Client: The target is a PRC-barrel domain protein from Phyllobacteriaceae: MLKLKHSAFLAAALASSTAFAQGAWTKLEDNVQVPAIGATVDQVEDLDVHNASGTKIGEVDDVLGTDASTPSALVVEFEQGGAYPKEEIVVPLDQFTWENNRLTLNVDAEGVSAMEIWND

The starting nanobody, numbered sequentially along its chain, is: QVQLQESGGGLVQAGGSLRLSCAASGSISSFLIVGWYRQAPGKLRELVAAITSNGYARYADSVKGRFTISRDNAKNTVYLQMNSLKAEDTAVYYCNAIDATSLSQTKYWGQGTQVTVSS

This is the structural model for those sequences.
Amino acid sequence: MLKLKHSAFLAAALASSTAFAQGAWTKLEDNVQVPAIGATVDQVEDLDVHNASGTKIGEVDDVLGTDASTPSALVVEFEQGGAYPKEEIVVPLDQFTWENNRLTLNVDAEGVSAMEIWND
Amino acid sequence: QVQLQESGGGLVQAGGSLRLSCAASGSISSFLIVGWYRQAPGKLRELVAAITSNGYARYADSVKGRFTISRDNAKNTVYLQMNSLKAEDTAVYYCNAIDATSLSQTKYWGQGTQVTVSS
Repeated sequence: MLKLKHSAFLAAALASSTAFAQGAWTKLEDNVQVPAIGATVDQVEDLDVHNASGTKIGEVDDVLGTDASTPSALVVEFEQGGAYPKEEIVVPLDQFTWENNRLTLNVDAEGVSAMEIWND
Repeated sequence: QVQLQESGGGLVQAGGSLRLSCAASGSISSFLIVGWYRQAPGKLRELVAAITSNGYARYADSVKGRFTISRDNAKNTVYLQMNSLKAEDTAVYYCNAIDATSLSQTKYWGQGTQVTVSS
């Protein structure tokens, strides 16, 4: 057993004992505005997600914030049978483009596979 | 243009440790994902570890518990601490960064650093 000193970082911890904490996420209430899309959380949670070619690749399941009023990320459930993960993925809001009433994910499936898994 | 330079590779005995570094010539703090891939001769490139801009880390199953990825945004550097090295970890290790702030993404790759684990 390693003795750990409580300094600024857990540098002595071996990776086997730690998934680093996810950023503290808050599920936002339905009536909160998502300015980037010009819609409420409830409306954003109904949106389909498309790739750059315009193909539907999944759906928004939740909107997350760093506090109760600041939308920061979307939880995406991807369509199965393609290259995307089976897990729900936390995707930062700035990785989407909203144009012509269509939500497009800027990152390809390889990049998504490295992103944060949503476990709730 | 961001350039990535790996260092820290070399020859090491099985059971030993190495720490790889990936230094960026430009700002890396805004990149969505920074990570490490590896490729052994005759095999496909595979993800080893990745860390997101908010500090979330993912690992390939083959390296969980042995490898740790971290980033130091002040130094524009990403690290891969590799412990309990095995012969099957022998490969060229590549640093990778992804910038996807628009409809097109840009992926940056380093030149690679050789890791050789002798049995």

Consultant: Every structure and binding outcome here comes from computation rather than measurement.

Client: What happens with R58Y in the binder's CDR2 together with K107R in CDR3?

Consultant: Predicted binding is weaker. Neither the starting design nor this mutant has a reliable placement on the target, so contacts cannot explain the drop, and neither mutation can be singled out. The start remains the parent sequence.

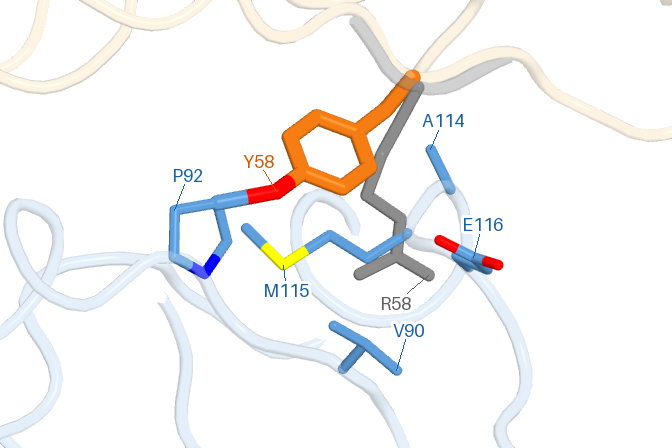
R58Y, with the parent overlaid on the mutant's pose near target P92, A114 and M115; the old side chain is gray, the new one orange and the target blue. The close-ups each come from a single predicted structure, whose polar contacts are dashed; the text goes by what most predictions agree on, which may be fewer bonds.

Client: What about S102L in CDR3?

Consultant: Computed binding is about the same. The mutant does take up a defined position, with the backbone of L102 hydrogen bonding to target T97 and N106. Those bonds do not use the leucine side chain, and the mutation is not kept.

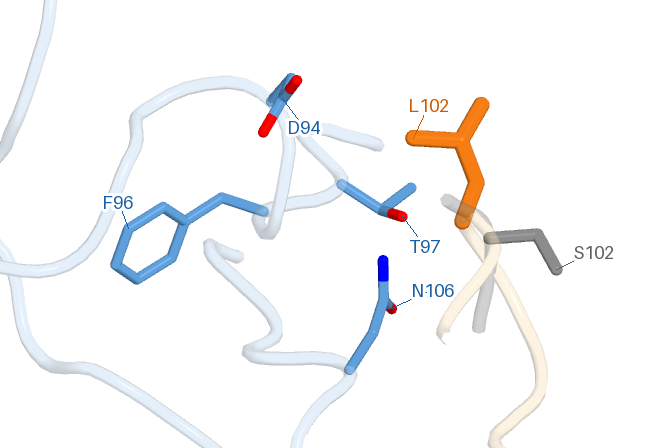
S102L beside target D94, F96, T97 and N106.

Client: And S102D at the same position?

Consultant: Again, predicted binding hardly moves. The binding mode stays uncertain, and neither a greasy nor an acidic side chain here improves on the parent sequence.

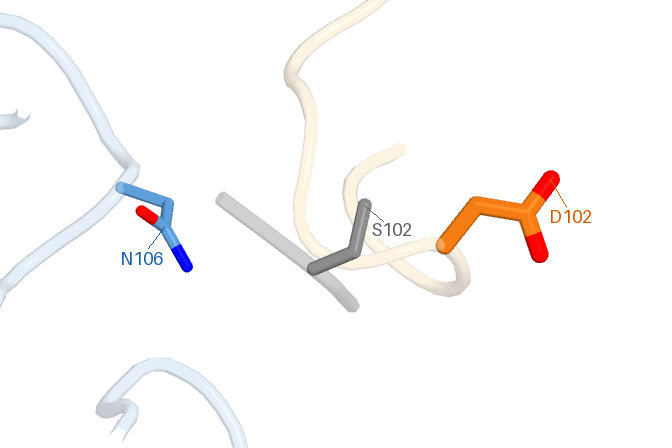
S102D beside target N106.

Client: How does L32S in CDR1 fare when paired with K107D?

Consultant: Computed binding goes down. The pair removes a hydrophobic side chain and reverses a charge, but without a trustworthy complex before or after, I cannot say which matters. Both are dropped.

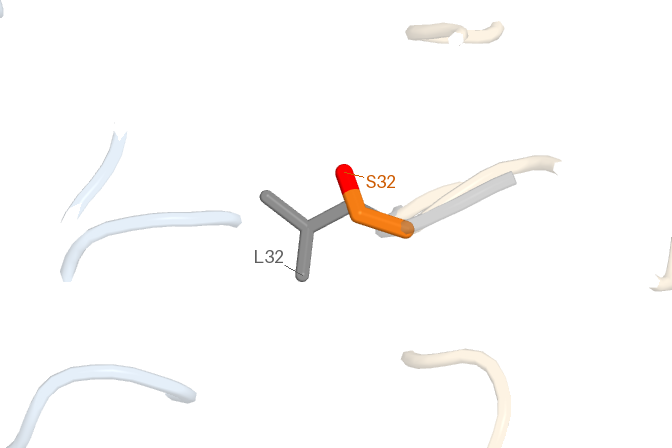
L32S, with the parent overlaid on the mutant's pose and no target residue near enough to draw.

Client: What does R58G do?

Consultant: It makes predicted binding weaker. Glycine removes the whole side chain, which suggests the arginine contributes something, though there is still no dependable geometry to show what.

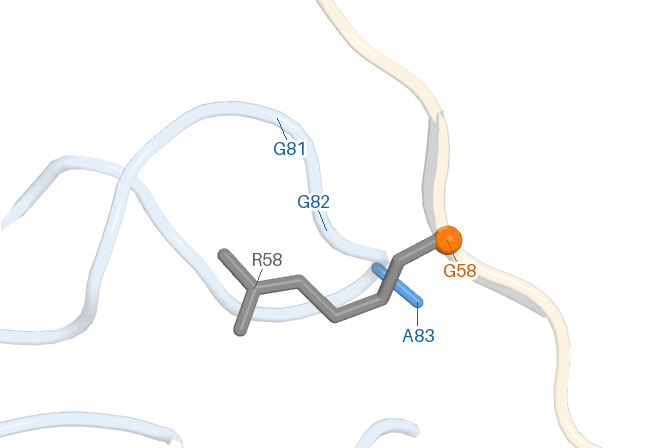
R58G, with the parent overlaid on the mutant's pose near target G81, G82 and A83.

Client: And L32S by itself?

Consultant: Predicted binding is stronger, and this mutant becomes the parent sequence. The binder now settles into a defined position, with S32 hydrogen bonding to Q95 in a target loop. A hydroxyl plausibly suits that polar spot better than leucine, which has no hydrogen-bonding group on its side chain. This also points to K107D as the harmful half of the earlier pair.

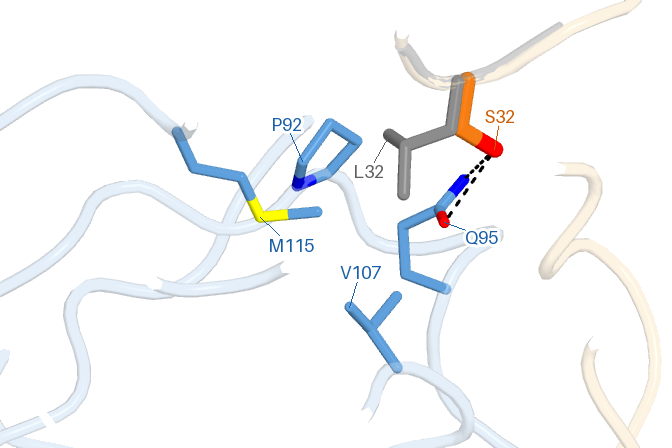
L32S among target P92, Q95, V107 and M115.

Client: How does K107Y compare with that parent sequence?

Consultant: Computed binding goes down sharply. The binder's K107 forms salt bridges with target D108 and E110, whereas the tyrosine mutant has no clear placement. That acidic pair appears to want a positive partner, which would explain why both neutral tyrosine and negative aspartate do badly. Lysine stays.

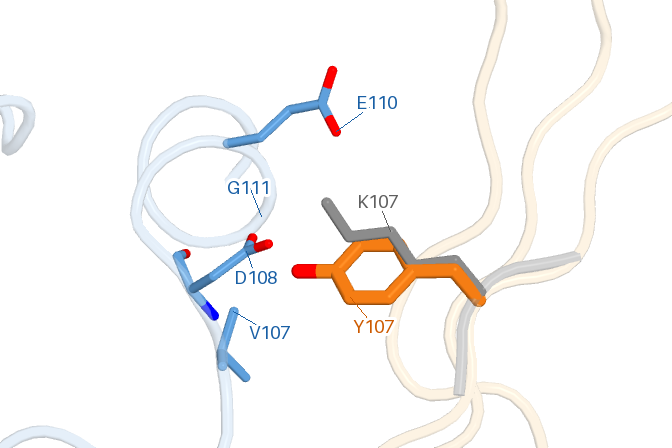
K107Y, overlaid on the parent's pose beside target V107, D108, E110 and G111.

Client: What about L103D, also in CDR3?

Consultant: Predicted binding is weaker. L103 rests against T104 on a target strand, and with aspartate the docking becomes uncertain. A short, charged side chain is probably a poor substitute for that nonpolar contact, so it is not adopted.

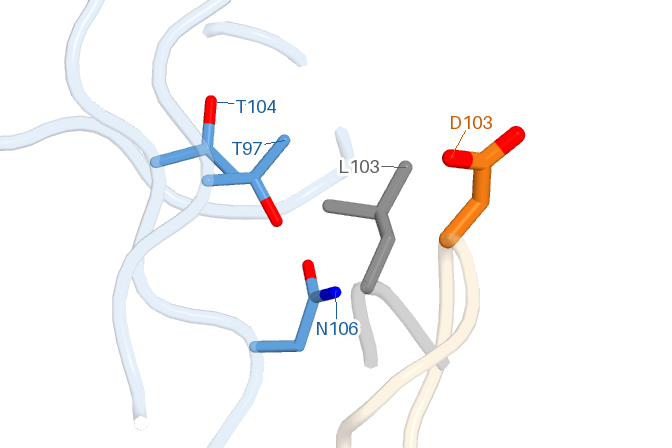
L103D near target T97, T104 and N106.

Client: What does R58Y do alone in this background?

Consultant: Predicted binding is much weaker. In the parent sequence, R58 hydrogen bonds to the backbone of target S113 and M115, where a helix ends, and lies against A114 and I117. Helix ends of this kind expose carbonyl oxygens that suit arginine's positive, multi-donor tip. Tyrosine likely cannot reproduce that arrangement, and the mutant loses its defined position.

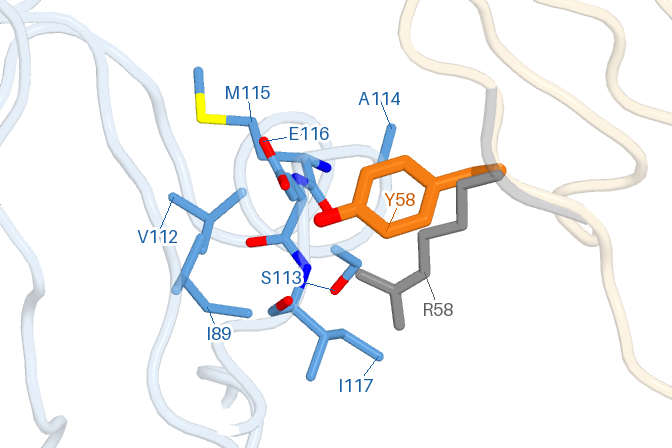
R58Y, overlaid on the parent's pose beside target S113, A114, M115 and I117.

Client: And I33L in CDR1?

Consultant: Computed binding is essentially unchanged. I33 touches target G111, A114 and M115, and leucine keeps the first two. This patch seems to accept either aliphatic shape, and the parent sequence retains isoleucine.

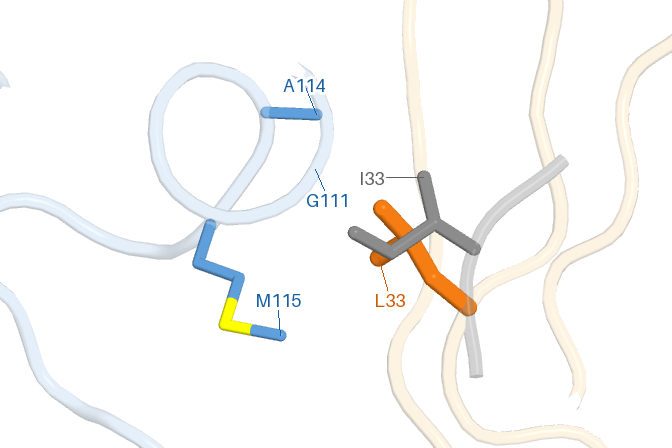
I33L against target G111, A114 and M115.

Client: What happens with R58W?

Consultant: Computed binding goes down a long way, and no convincing complex remains. Tryptophan offers plenty of surface for target A114 and I117, but its rigid ring and single donor seem unable to replace arginine's bonds to the target backbone.

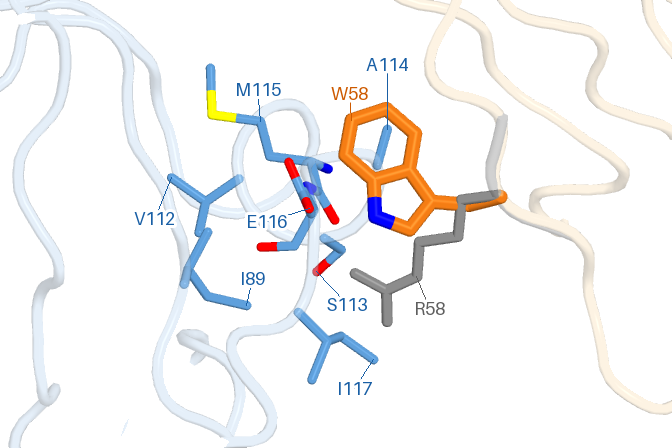
R58W, overlaid on the parent's pose beside target S113, A114, M115 and I117.

Client: And R58F?

Consultant: Here too, predicted binding is far weaker, with the placement unresolved. Phenylalanine's side chain cannot hydrogen bond to target S113 or M115, so hydrophobic bulk alone looks insufficient.

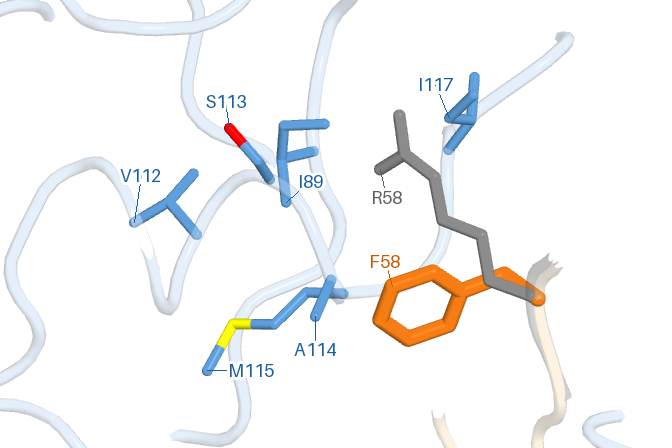
R58F, overlaid on the parent's pose near target V112, S113, A114 and M115.

Client: What about S32R combined with R58Q?

Consultant: Computed binding goes down steeply. The mutations replace both the serine that bonds to target Q95 and the arginine that holds the helix end, and the binder no longer docks reliably. Glutamine's shorter reach and lack of charge would fit the other results at 58, but the pair does not separate the two effects. The parent sequence stands.

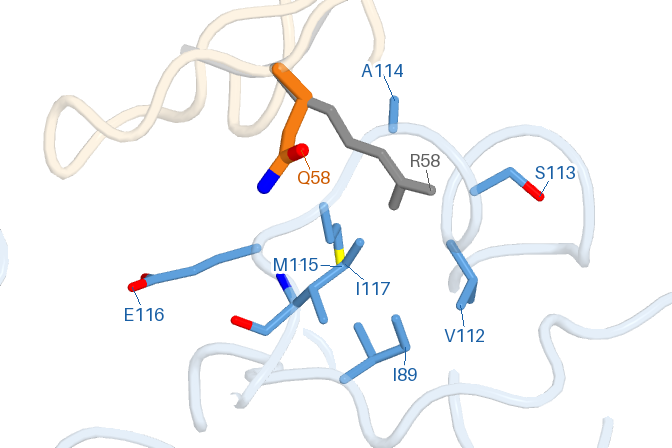
R58Q, overlaid on the parent's pose beside target S113, A114, M115 and I117.

Client: How does A57I in CDR2 fare?

Consultant: Computed binding goes up, making this the new parent sequence. Neither alanine nor isoleucine keeps a consistent contact with the target, although the binder's T52 now touches target M115. The branched side chain may steady CDR2, but the contacts do not establish the cause.

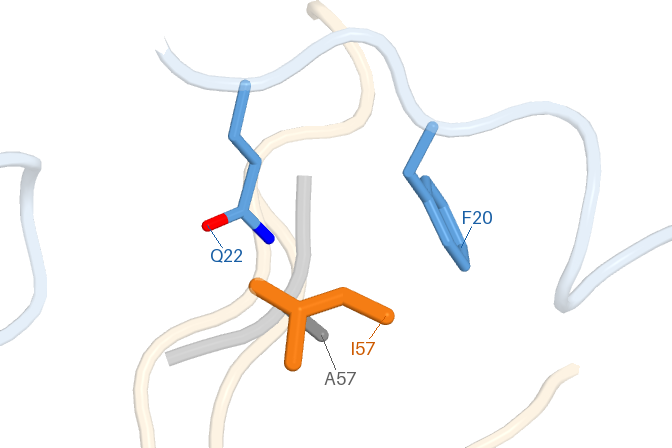
A57I, with the parent overlaid on the mutant's pose near target F20 and Q22.

Client: What do S32Q and L103M do together?

Consultant: Predicted binding is stronger, and both are carried forward. Where serine hydrogen bonds to target Q95, Q32 lies against that residue and bonds to it through its own backbone. M103 keeps the contacts leucine has in this parent with target T97 and T104, and its backbone adds a bond to N106.

Elsewhere, binder S53 gains a hydrogen bond to target D94, while binder I33 loses touch with A114 and M115. The longer side chains may let the loops seat a little differently, but neither mutation can take the credit alone.

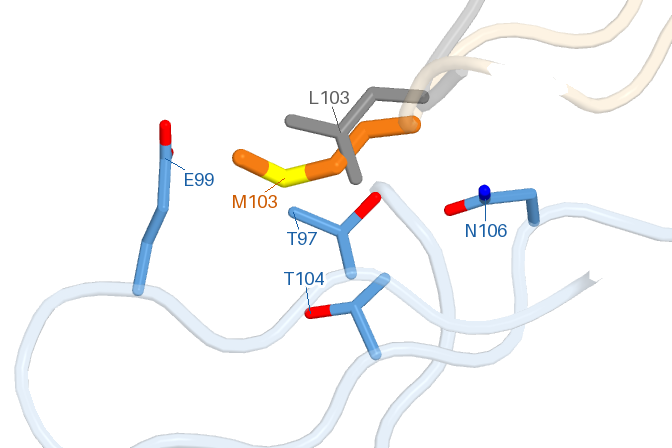
L103M beside target T97, E99, T104 and N106.

Client: And Y56R in CDR2?

Consultant: Predicted binding is much stronger, and the mutant becomes the parent sequence. Tyrosine simply leans on target M115 and E116. Arginine forms a salt bridge with E116, hydrogen bonds to Q22 and the backbone of G23, and lies against Q22, W25 and E116. Its length and charge seem well matched to a site offering an acid, polar acceptors and an aromatic ring.

Its neighbors in the binder gain too: T52 meets target P92, the backbone of I57 bonds to Q22, and R58 now rests against M115.

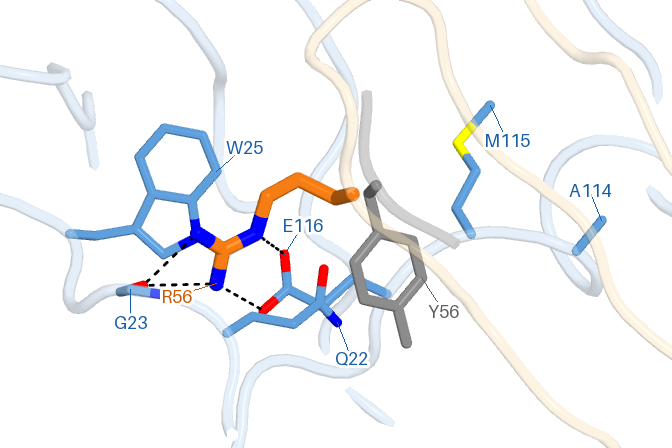
Y56R among target Q22, G23, W25, M115 and E116.

Client: With R56 in place, what does R58W do?

Consultant: Computed binding goes down heavily. R58 still bonds to the backbone of target S113 and M115 while touching A114, M115 and I117, and with tryptophan the complex again becomes indeterminate. The nearby arginine apparently cannot cover for it, so R58 stays.

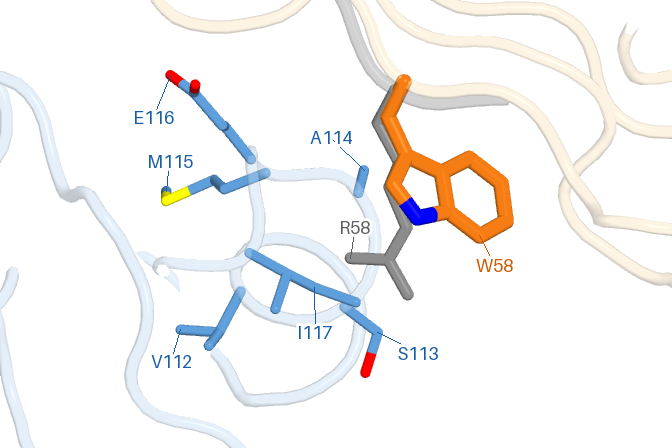
R58W, overlaid on the parent's pose beside target S113, M115, E116 and I117.

Client: What about N54D, in the same loop?

Consultant: Predicted binding is weaker. Both side chains sit against target P92, so the contacts do not explain the difference. A negative charge may be unwelcome beside a nonpolar proline on an acidic target. Asparagine is retained.

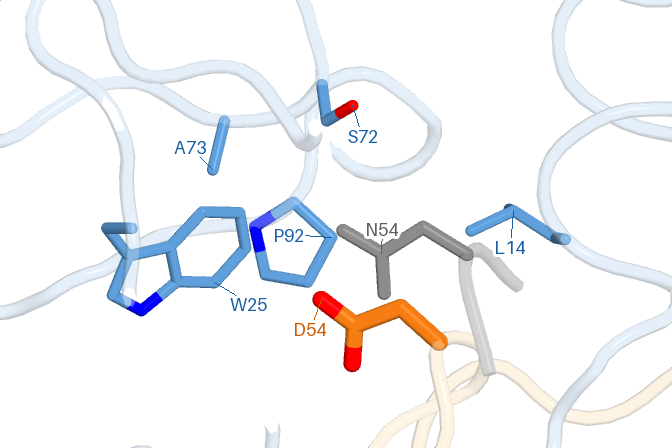
N54D near target W25, S72, A73 and P92.

Client: And T52D together with S53G?

Consultant: Computed binding goes down by a wide margin, leaving no credible placement. In the parent sequence, T52 nestles against target P92 and M115, and S53 hydrogen bonds to D94. Aspartate puts a charge against that nonpolar pair, while glycine removes the hydroxyl and may loosen the loop. Either could be responsible, and neither is kept.

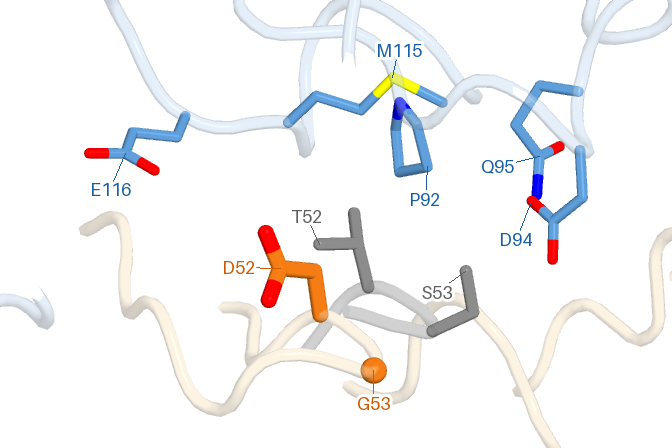
T52D and S53G near target P92, D94, Q95 and M115.

Client: Which design comes out best overall?

Consultant: The one carrying L32Q, Y56R, A57I and L103M. Its predicted binding is far stronger than the start's, and its modelled interface is well defined.

Its sequence is: QVQLQESGGGLVQAGGSLRLSCAASGSISSFQIVGWYRQAPGKLRELVAAITSNGRIRYADSVKGRFTISRDNAKNTVYLQMNSLKAEDTAVYYCNAIDATSMSQTKYWGQGTQVTVSS

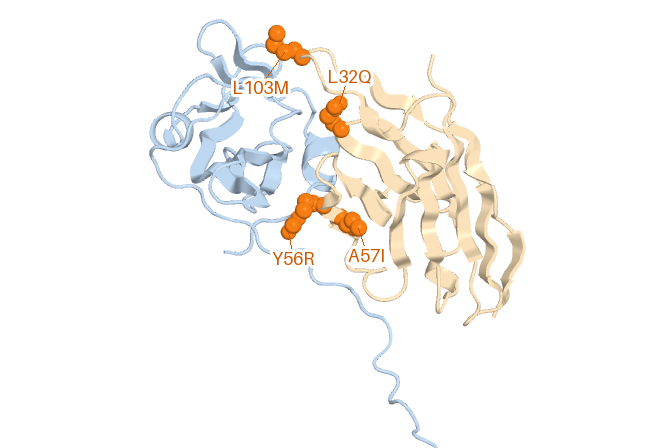
The whole final complex, with the target pale blue, the binder pale orange and the side chains that differ from the start as orange spheres.

Client: What does this target want from a binder?

Consultant: The predictions favor three positive side chains, each with its own job. Binder R56 pairs with target E116 and reaches Q22, G23 and W25. R58 holds the backbone of target S113 and M115, and K107 bridges target D108 and E110, with binder Q105 also bonding to D108.

Around these, they favor uncharged polar residues facing the target's P92 to Q95 stretch: serine or glutamine at binder position 32, along with T52, S53 and N54. Aliphatic residues suit position 33, against the target helix at G111, while leucine or methionine suits 103, against target T97 and T104. Isoleucine is preferred to alanine at 57, perhaps indirectly. Framework Y37 and L47 touch target E110 and A114, and binder A100 bonds through its backbone to N106, though these positions are untested.

The changes to avoid are aromatics or glycine at 58, loss of the positive charge at 107, aspartate at 54 or 103, and T52D with S53G. No mutant that adds an aspartate improves predicted binding to this acidic surface.